Biochemist: Which surface of YpzA, an uncharacterized Bacillus subtilis protein, does this nanobody cover?

The target is: MTSEFHNEDQTGFTDKRQLELAVETAQKTTGAATRGQSKTLVDSAYQAIEDARELSQSEELAALDDPEFVKQQQQLLDDSEHQLDEFKE

The starting nanobody is: EVQLVESGGGVVQPGGSLRLSCAASGFTVSIFRMAWYRQAAGIERELIASILTIGLARYVDSVKGRFTISRDNSENTMYLQMNSLRAEDTGLYYCARANGRRGDPIYWGQGTLVTVSS

Folding the sequences together gives this model.
């Protein structure tokens, strides 16, 4: 169930920055969900995490051959997801 | 309650344009991944465009360069601008809010019909 979409404006520098932005968005949304305690904010936070995970696994990012950058970003997503999972229980 | 209401469908000649709207209530469109699907007669509903939570637009090859997805946060509405329409674009167009957690249901609108005929 992979997406058949093509990203607009994908370049090497832009790819890393887009992943960083997506991870930052996931972190902010997770914080808002835990403060706001609403199902809508929790759903949005999980969606932001999924968006960032999809970006982290793109072929364009893999071609940059910087696995430590990707691993660090994925770890930040794991932290946010864990925070949501424990909050939601 | 989450509701999505599509509008803007109609009959248009090949090469023409239409702009579809998806008015949302019960949530804020700017913080979710939103998408457009279409369904032609006898065919499974297919995803054609999405806009990610960070605002990045994505398209399938068959519509890339012709369709543009966008959102207007002040009106809580998503749009699909469809240009250079072809007969094969005929179908029922649905907007959707995807949920990122696996197993969660997608929220669907009722659909708006687009007919491209010469």
């Amino acid at each position: 169930m992979t997406s058949e979409f093509h990203n607009e404006d994908q370049t090497g520098f832009t790819d890393k920055r887009q992943l960083e932005l997506a991870v930052e968005t996931a972190q902010k949304t997770t914080g808002a969900a835990t403060r706001g305690q609403s199902k809508t904010l929790v759903d949005s936070a999980y969606q932001a995490i999924e968006d960032a995970r999809e970006l982290s696994q793109s072929e364009e990012l893999a071609a940059l051959d910087d696995p430590e950058f990707v691993k660090q970003q994925q770890q930040l997503l794991d932290d946010s997801e864990h925070q949501l999972d424990e909050f939601k229980e | 309650e989450v509701q999505l209401v599509e509008s803007g469908g109609g009959v248009v000649q090949p090469g023409g344009s239409l702009r579809l709207s998806c008015a949302a209530s019960g949530f804020t469109v700017s913080i979710f991944r939103m998408a457009w699907y279409r369904q032609a007669a006898g065919i499974e509903r297919e995803l054609i465009a999405s806009i990610l939570t960070i605002g990045l637009a994505r398209y399938v090859d068959s519509v890339k360069g012709r369709f543009t997805i966008s959102r207007d946060n002040s009106e809580n509405t998503m749009y699909l601008q469809m240009n250079s329409l072809r007969a094969e674009d005929t179908g029922l167009y649905y907007c959707a809010r995807a949920n990122g957690r696996r197993g969660d249901p997608i929220y669907w609108g009722q659909g708006t019909l687009v007919t491209v005929s010469s």

Structural biologist: It covers a helical face that includes a largely nonpolar patch at L21, A22 and T25, and an acidic stretch with D43, D51 and E54. All structures and binding effects here are computed predictions, with no experimental measurements behind them. Residues are numbered sequentially along each chain, without an antibody scheme.

Biochemist: What does I54->M in the nanobody's CDR2 do?

Structural biologist: It gives a better predicted binder, which becomes the best design so far. Isoleucine rests against the target's L21, A22 and T25, while methionine trades L21 for Q18. Its longer, flexible side chain may fit this patch more easily.

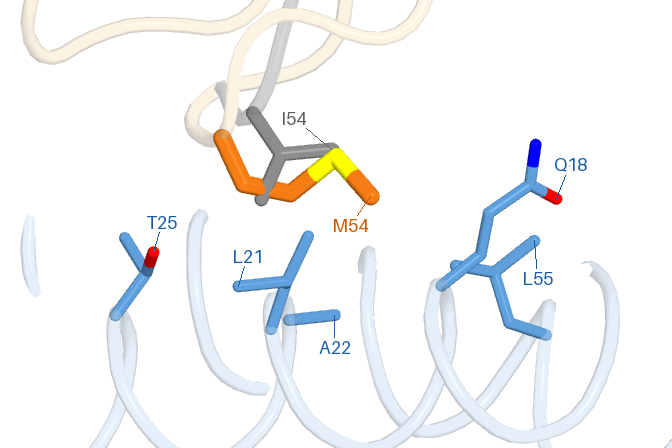
I54->M beside target Q18, L21, A22 and T25, with the old side chain gray, the new one orange and target residues blue. Each close-up shows one of several predicted models, with close polar atoms joined by dashes; the text goes by what most predictions agree on, which may be fewer bonds.

Biochemist: And I31->H in CDR1, together with L56->N in CDR2?

Structural biologist: That mutant is a far poorer predicted binder and is dropped. Beforehand, binder I31 contacts target S44 and binder L56 lies against target Q18. Afterwards, the nanobody cannot be placed reliably. Losing hydrophobic side chains may be the cause, but neither mutation can be blamed alone.

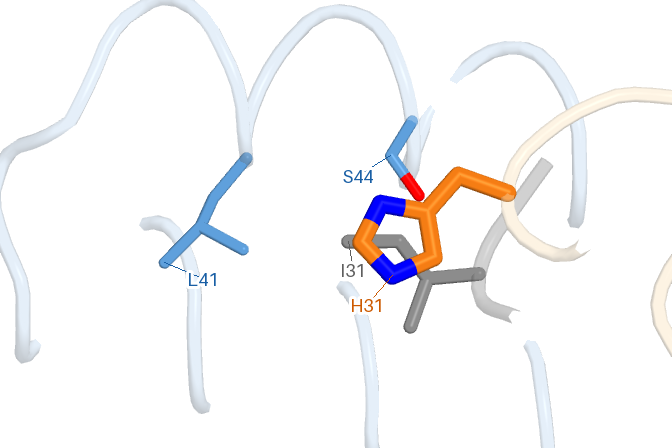
I31->H with target L41 and S44.

Biochemist: What about Y59->F in CDR2?

Structural biologist: Predicted binding is about the same, so tyrosine stays. It has no consistent target contact, whereas phenylalanine, in a shifted pose, touches target E8 and makes a backbone hydrogen bond with H6. Reaching the target's N-terminal end brings no evident benefit.

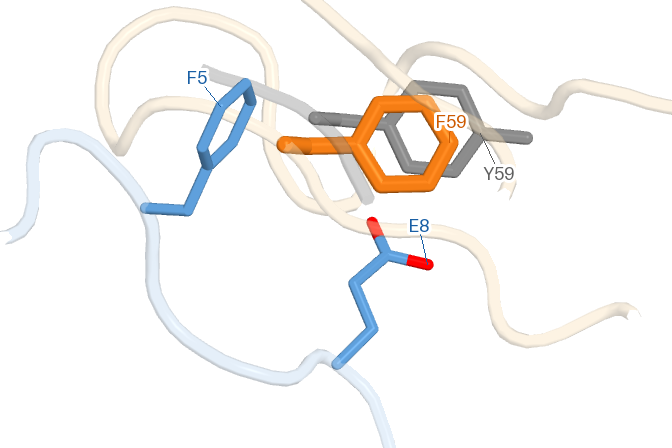
Y59->F with target F5 and E8.

Biochemist: How does L52->F, also in CDR2, fare?

Structural biologist: It is an equally good predicted binder, and leucine is retained. Leucine leans on target D51, and the ring extends to E54 and L55 too. However, the nanobody shifts and loses contact with target Q18 and Y46, possibly cancelling any gain.

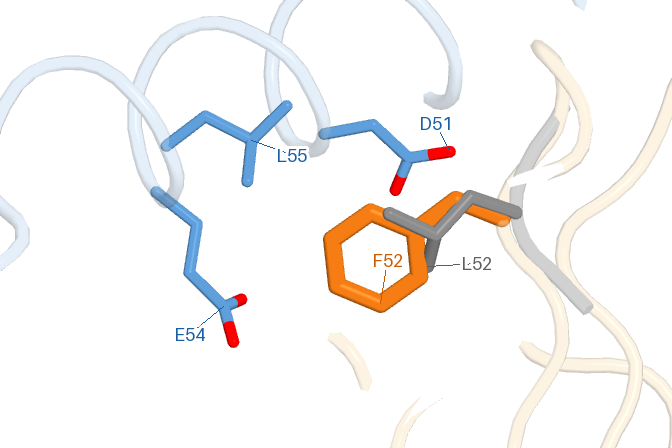
L52->F with target D51, E54 and L55.

Biochemist: Back at binder position 54, what happens with M54->T?

Structural biologist: The result is a poorer predicted binder, so methionine remains. Of the target's Q18, A22 and T25, threonine reaches only A22. It is probably too short and polar to cover this patch well.

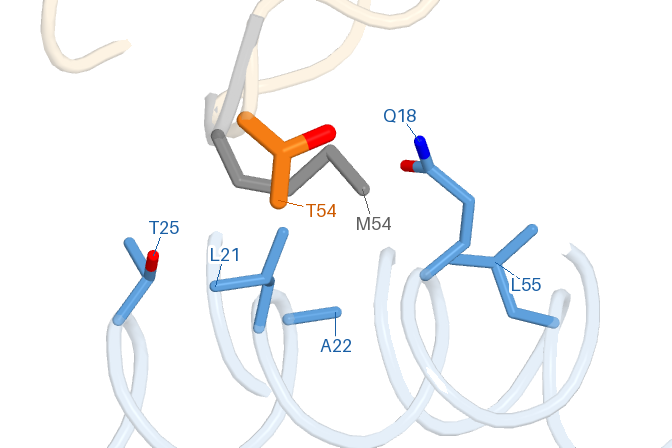
M54->T with target Q18, L21, A22 and T25.

Biochemist: And I31->L in CDR1?

Structural biologist: This is a better predicted binder and is carried forward. Both residues hydrogen-bond to target S44 through their backbone, and leucine actually loses isoleucine's packing there. The contacts don't explain the improvement.

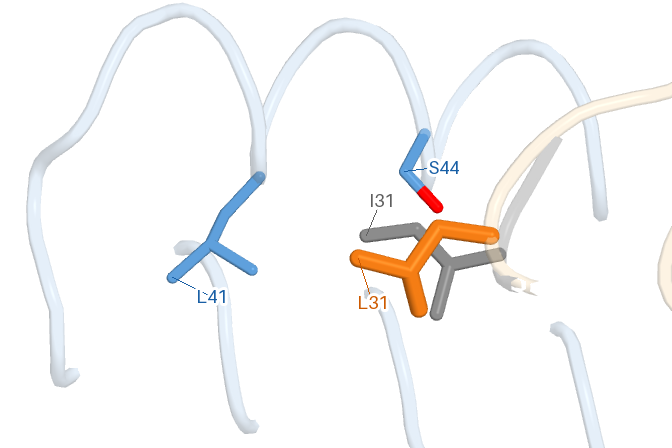
I31->L with target L41 and S44.

Biochemist: Moving to CDR3, what does N99->S do?

Structural biologist: It leaves predicted binding essentially unchanged and is not kept. Asparagine and serine both merely graze target Q47, so this side chain seems to contribute little.

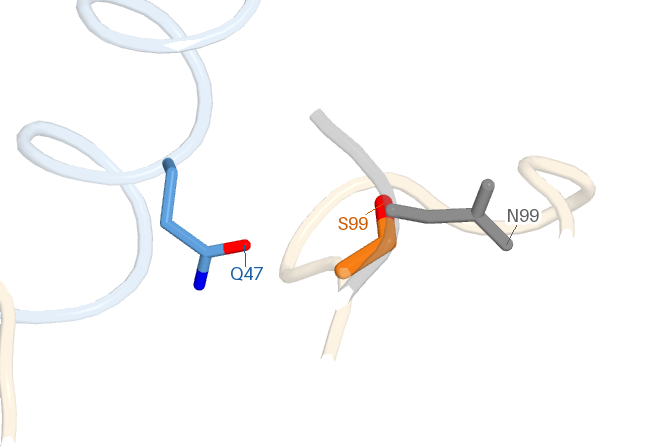
N99->S with target Q47.

Biochemist: What about R101->I in the same loop?

Structural biologist: The mutant is neither a better nor a poorer predicted binder, so arginine stays. Arginine packs against and hydrogen-bonds to target Y46 and forms a salt bridge with D85, but sits near the positive K88. Isoleucine only brushes D43, Y46 and K88. Relief of that repulsion, plus a new salt bridge from binder R102 to target E50, may offset the losses.

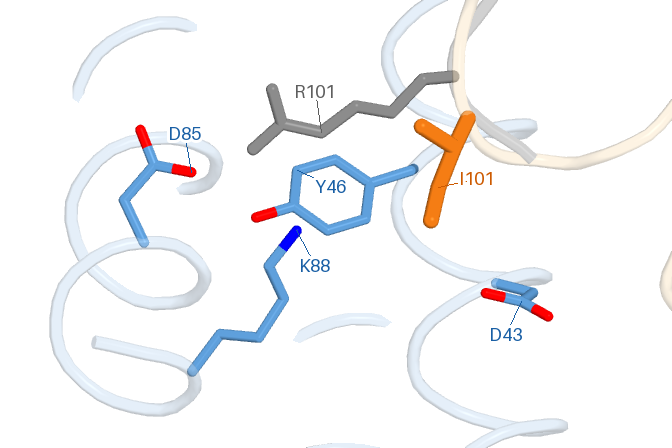
R101->I with target D43, Y46, D85 and K88.

Biochemist: And next door, G100->V?

Structural biologist: That makes a poorer predicted binder, and glycine is kept. Glycine's backbone hydrogen-bonds to the backbone of target Q47. Valine lies against target D43 and Y46 instead, and the bond is gone. The loop may need glycine's small size or flexibility to approach closely.

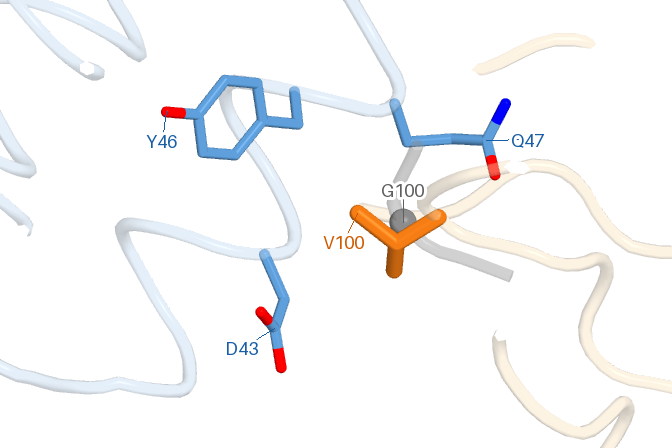
G100->V with target D43, Y46 and Q47.

Biochemist: How does L31->W in CDR1 compare?

Structural biologist: As a predicted binder it is level with the best design so far, which keeps leucine. The backbone bond to target S44 persists, and the ring adds contact with T40 and L41. There appears to be room for bulk here, but no reward.

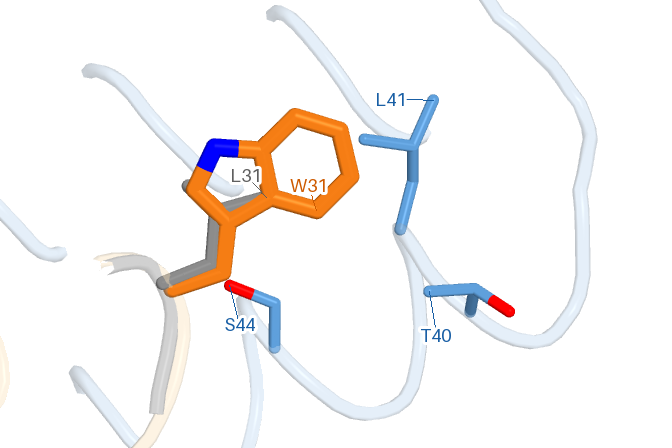
L31->W with target T40, L41 and S44.

Biochemist: What comes of L52->Y in CDR2?

Structural biologist: A poorer predicted binder, which is set aside. Leucine now touches target D51 and L55. Tyrosine keeps D51 and hydrogen-bonds to E54, but gives up L55, and the shifted pose takes binder M54 off target Q18 and L21. Since phenylalanine is tolerated in an earlier design, the hydroxyl may be the difficulty.

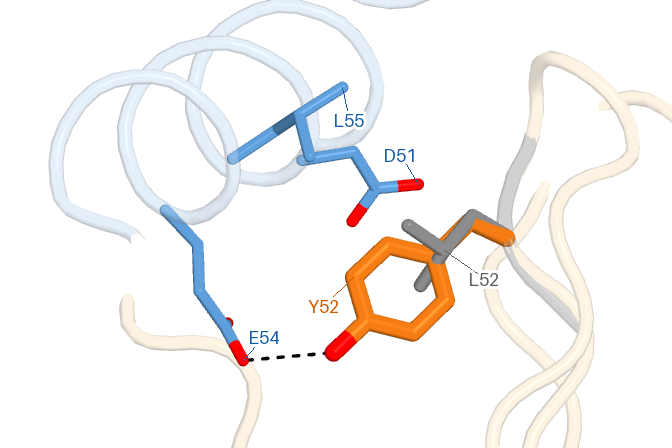
L52->Y with target D51, E54 and L55.

Biochemist: And T53->I with M54->I, both in CDR2?

Structural biologist: Together they give a better predicted binder, the new best design so far. Binder I53 keeps threonine's contacts with target Q47 and A48 and its backbone bond to D51, while losing the side-chain hydrogen bond to D51. Binder I54 covers target L21 and A22, without methionine's reach to Q18 and T25. A more hydrophobic residue may suit position 53, though this pair alone cannot assign credit.

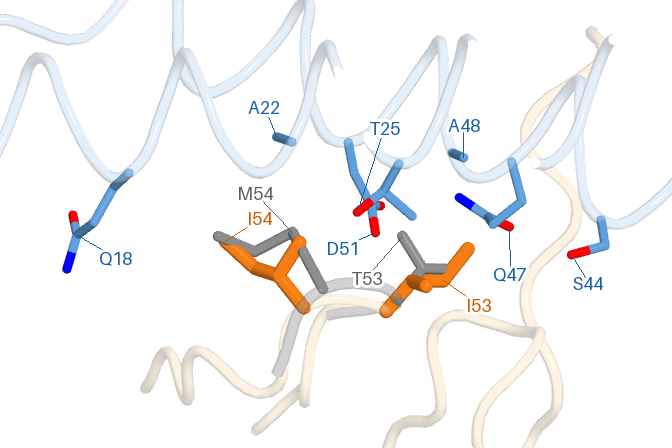
T53->I and M54->I with target Q18, A22, T25, Q47, A48 and D51.

Biochemist: What about I53->T combined with A98->Y in CDR3?

Structural biologist: This mutant is a poorer predicted binder, and neither mutation is kept. Threonine regains its side-chain bond to target D51 but loses contact with A48. Tyrosine, like alanine, hardly reaches target Q47. The separate effects are unresolved here.

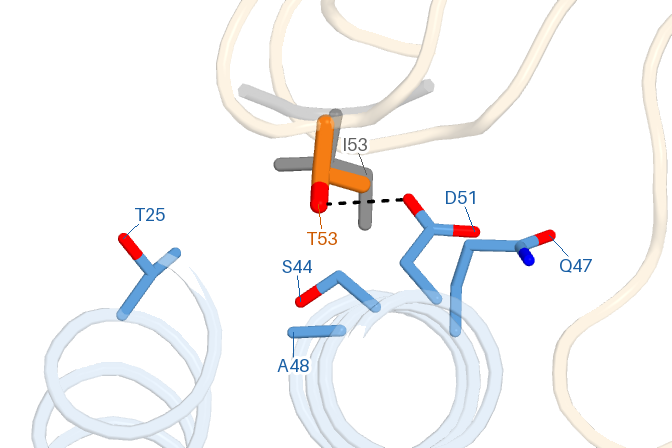
I53->T with target Q47, A48 and D51.

Biochemist: And I53->T alone?

Structural biologist: It is a far poorer predicted binder, so isoleucine stays. Again the hydroxyl bonds to target D51 and the A48 contact disappears, and binder I54 also comes off target L21. This isolates the value of I53, suggesting that nonpolar packing outweighs the extra hydrogen bond. The contacts don't clearly explain the milder loss when A98->Y is present.

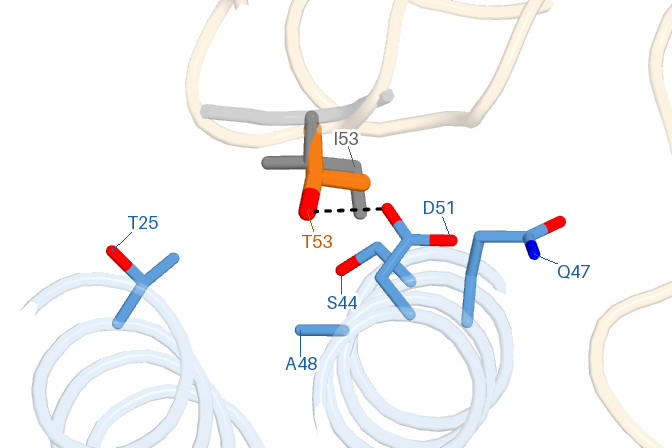
I53->T with target T25, S44, Q47, A48 and D51.

Biochemist: What does R33->Y in CDR1 do?

Structural biologist: It yields a much poorer predicted binder and is discarded. Arginine forms salt bridges with target D51 and E54. Tyrosine touches and hydrogen-bonds to D51, but the nanobody shifts, and its F32 leaves target D43 and S44. A neutral ring probably cannot replace the positive charge against these carboxylates.

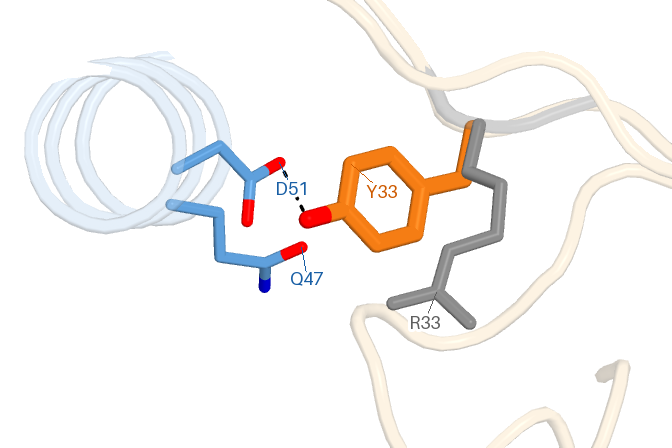
R33->Y with target Q47 and D51, the old binder laid onto the new pose.

Biochemist: And A98->W in CDR3?

Structural biologist: It is a comparable predicted binder, so alanine remains. Either residue only skims target Q47, suggesting that this position lies at the margin of the interface.

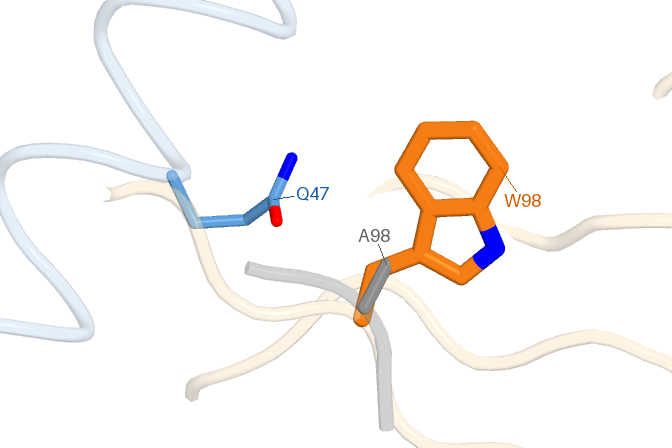
A98->W with target Q47.

Biochemist: Which design is best overall?

Structural biologist: The one carrying I31->L and T53->I, with position 54 back at its original isoleucine. It is a far better predicted binder than the start, and its interface is modelled with confidence.

Its sequence is: EVQLVESGGGVVQPGGSLRLSCAASGFTVSLFRMAWYRQAAGIERELIASILIIGLARYVDSVKGRFTISRDNSENTMYLQMNSLRAEDTGLYYCARANGRRGDPIYWGQGTLVTVSS

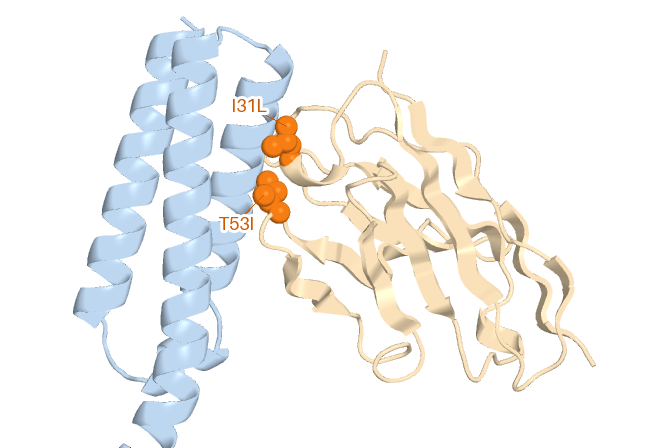
The whole final complex, with the target pale blue, the binder pale orange and the side chains from I31->L and T53->I as orange spheres.

Biochemist: So what does this target want from a binder?

Structural biologist: The predictions favor a hydrophobic CDR2 beside a positive charge. The clearest preferences are isoleucine at binder position 53, against target Q47 and A48, and arginine at 33, paired with target D51 and E54. Binder position 54 suits a sizeable nonpolar side chain over target L21 and A22. Methionine beats isoleucine there alongside binder T53, but is untested alongside I53.

Leucine serves well at binder positions 31 and 52, and glycine at 100. Binder F32, L56 and R58 also contact the target, though no mutant tests them individually.

The predictions argue against threonine at binder positions 53 or 54, tyrosine at 33 or 52, valine at 100, and the combination of H31 and N56. Tryptophan at 31 or 98 gains nothing, and a new hydrogen bond appears to be a poor exchange for nonpolar packing or a salt bridge to target D51 and E54.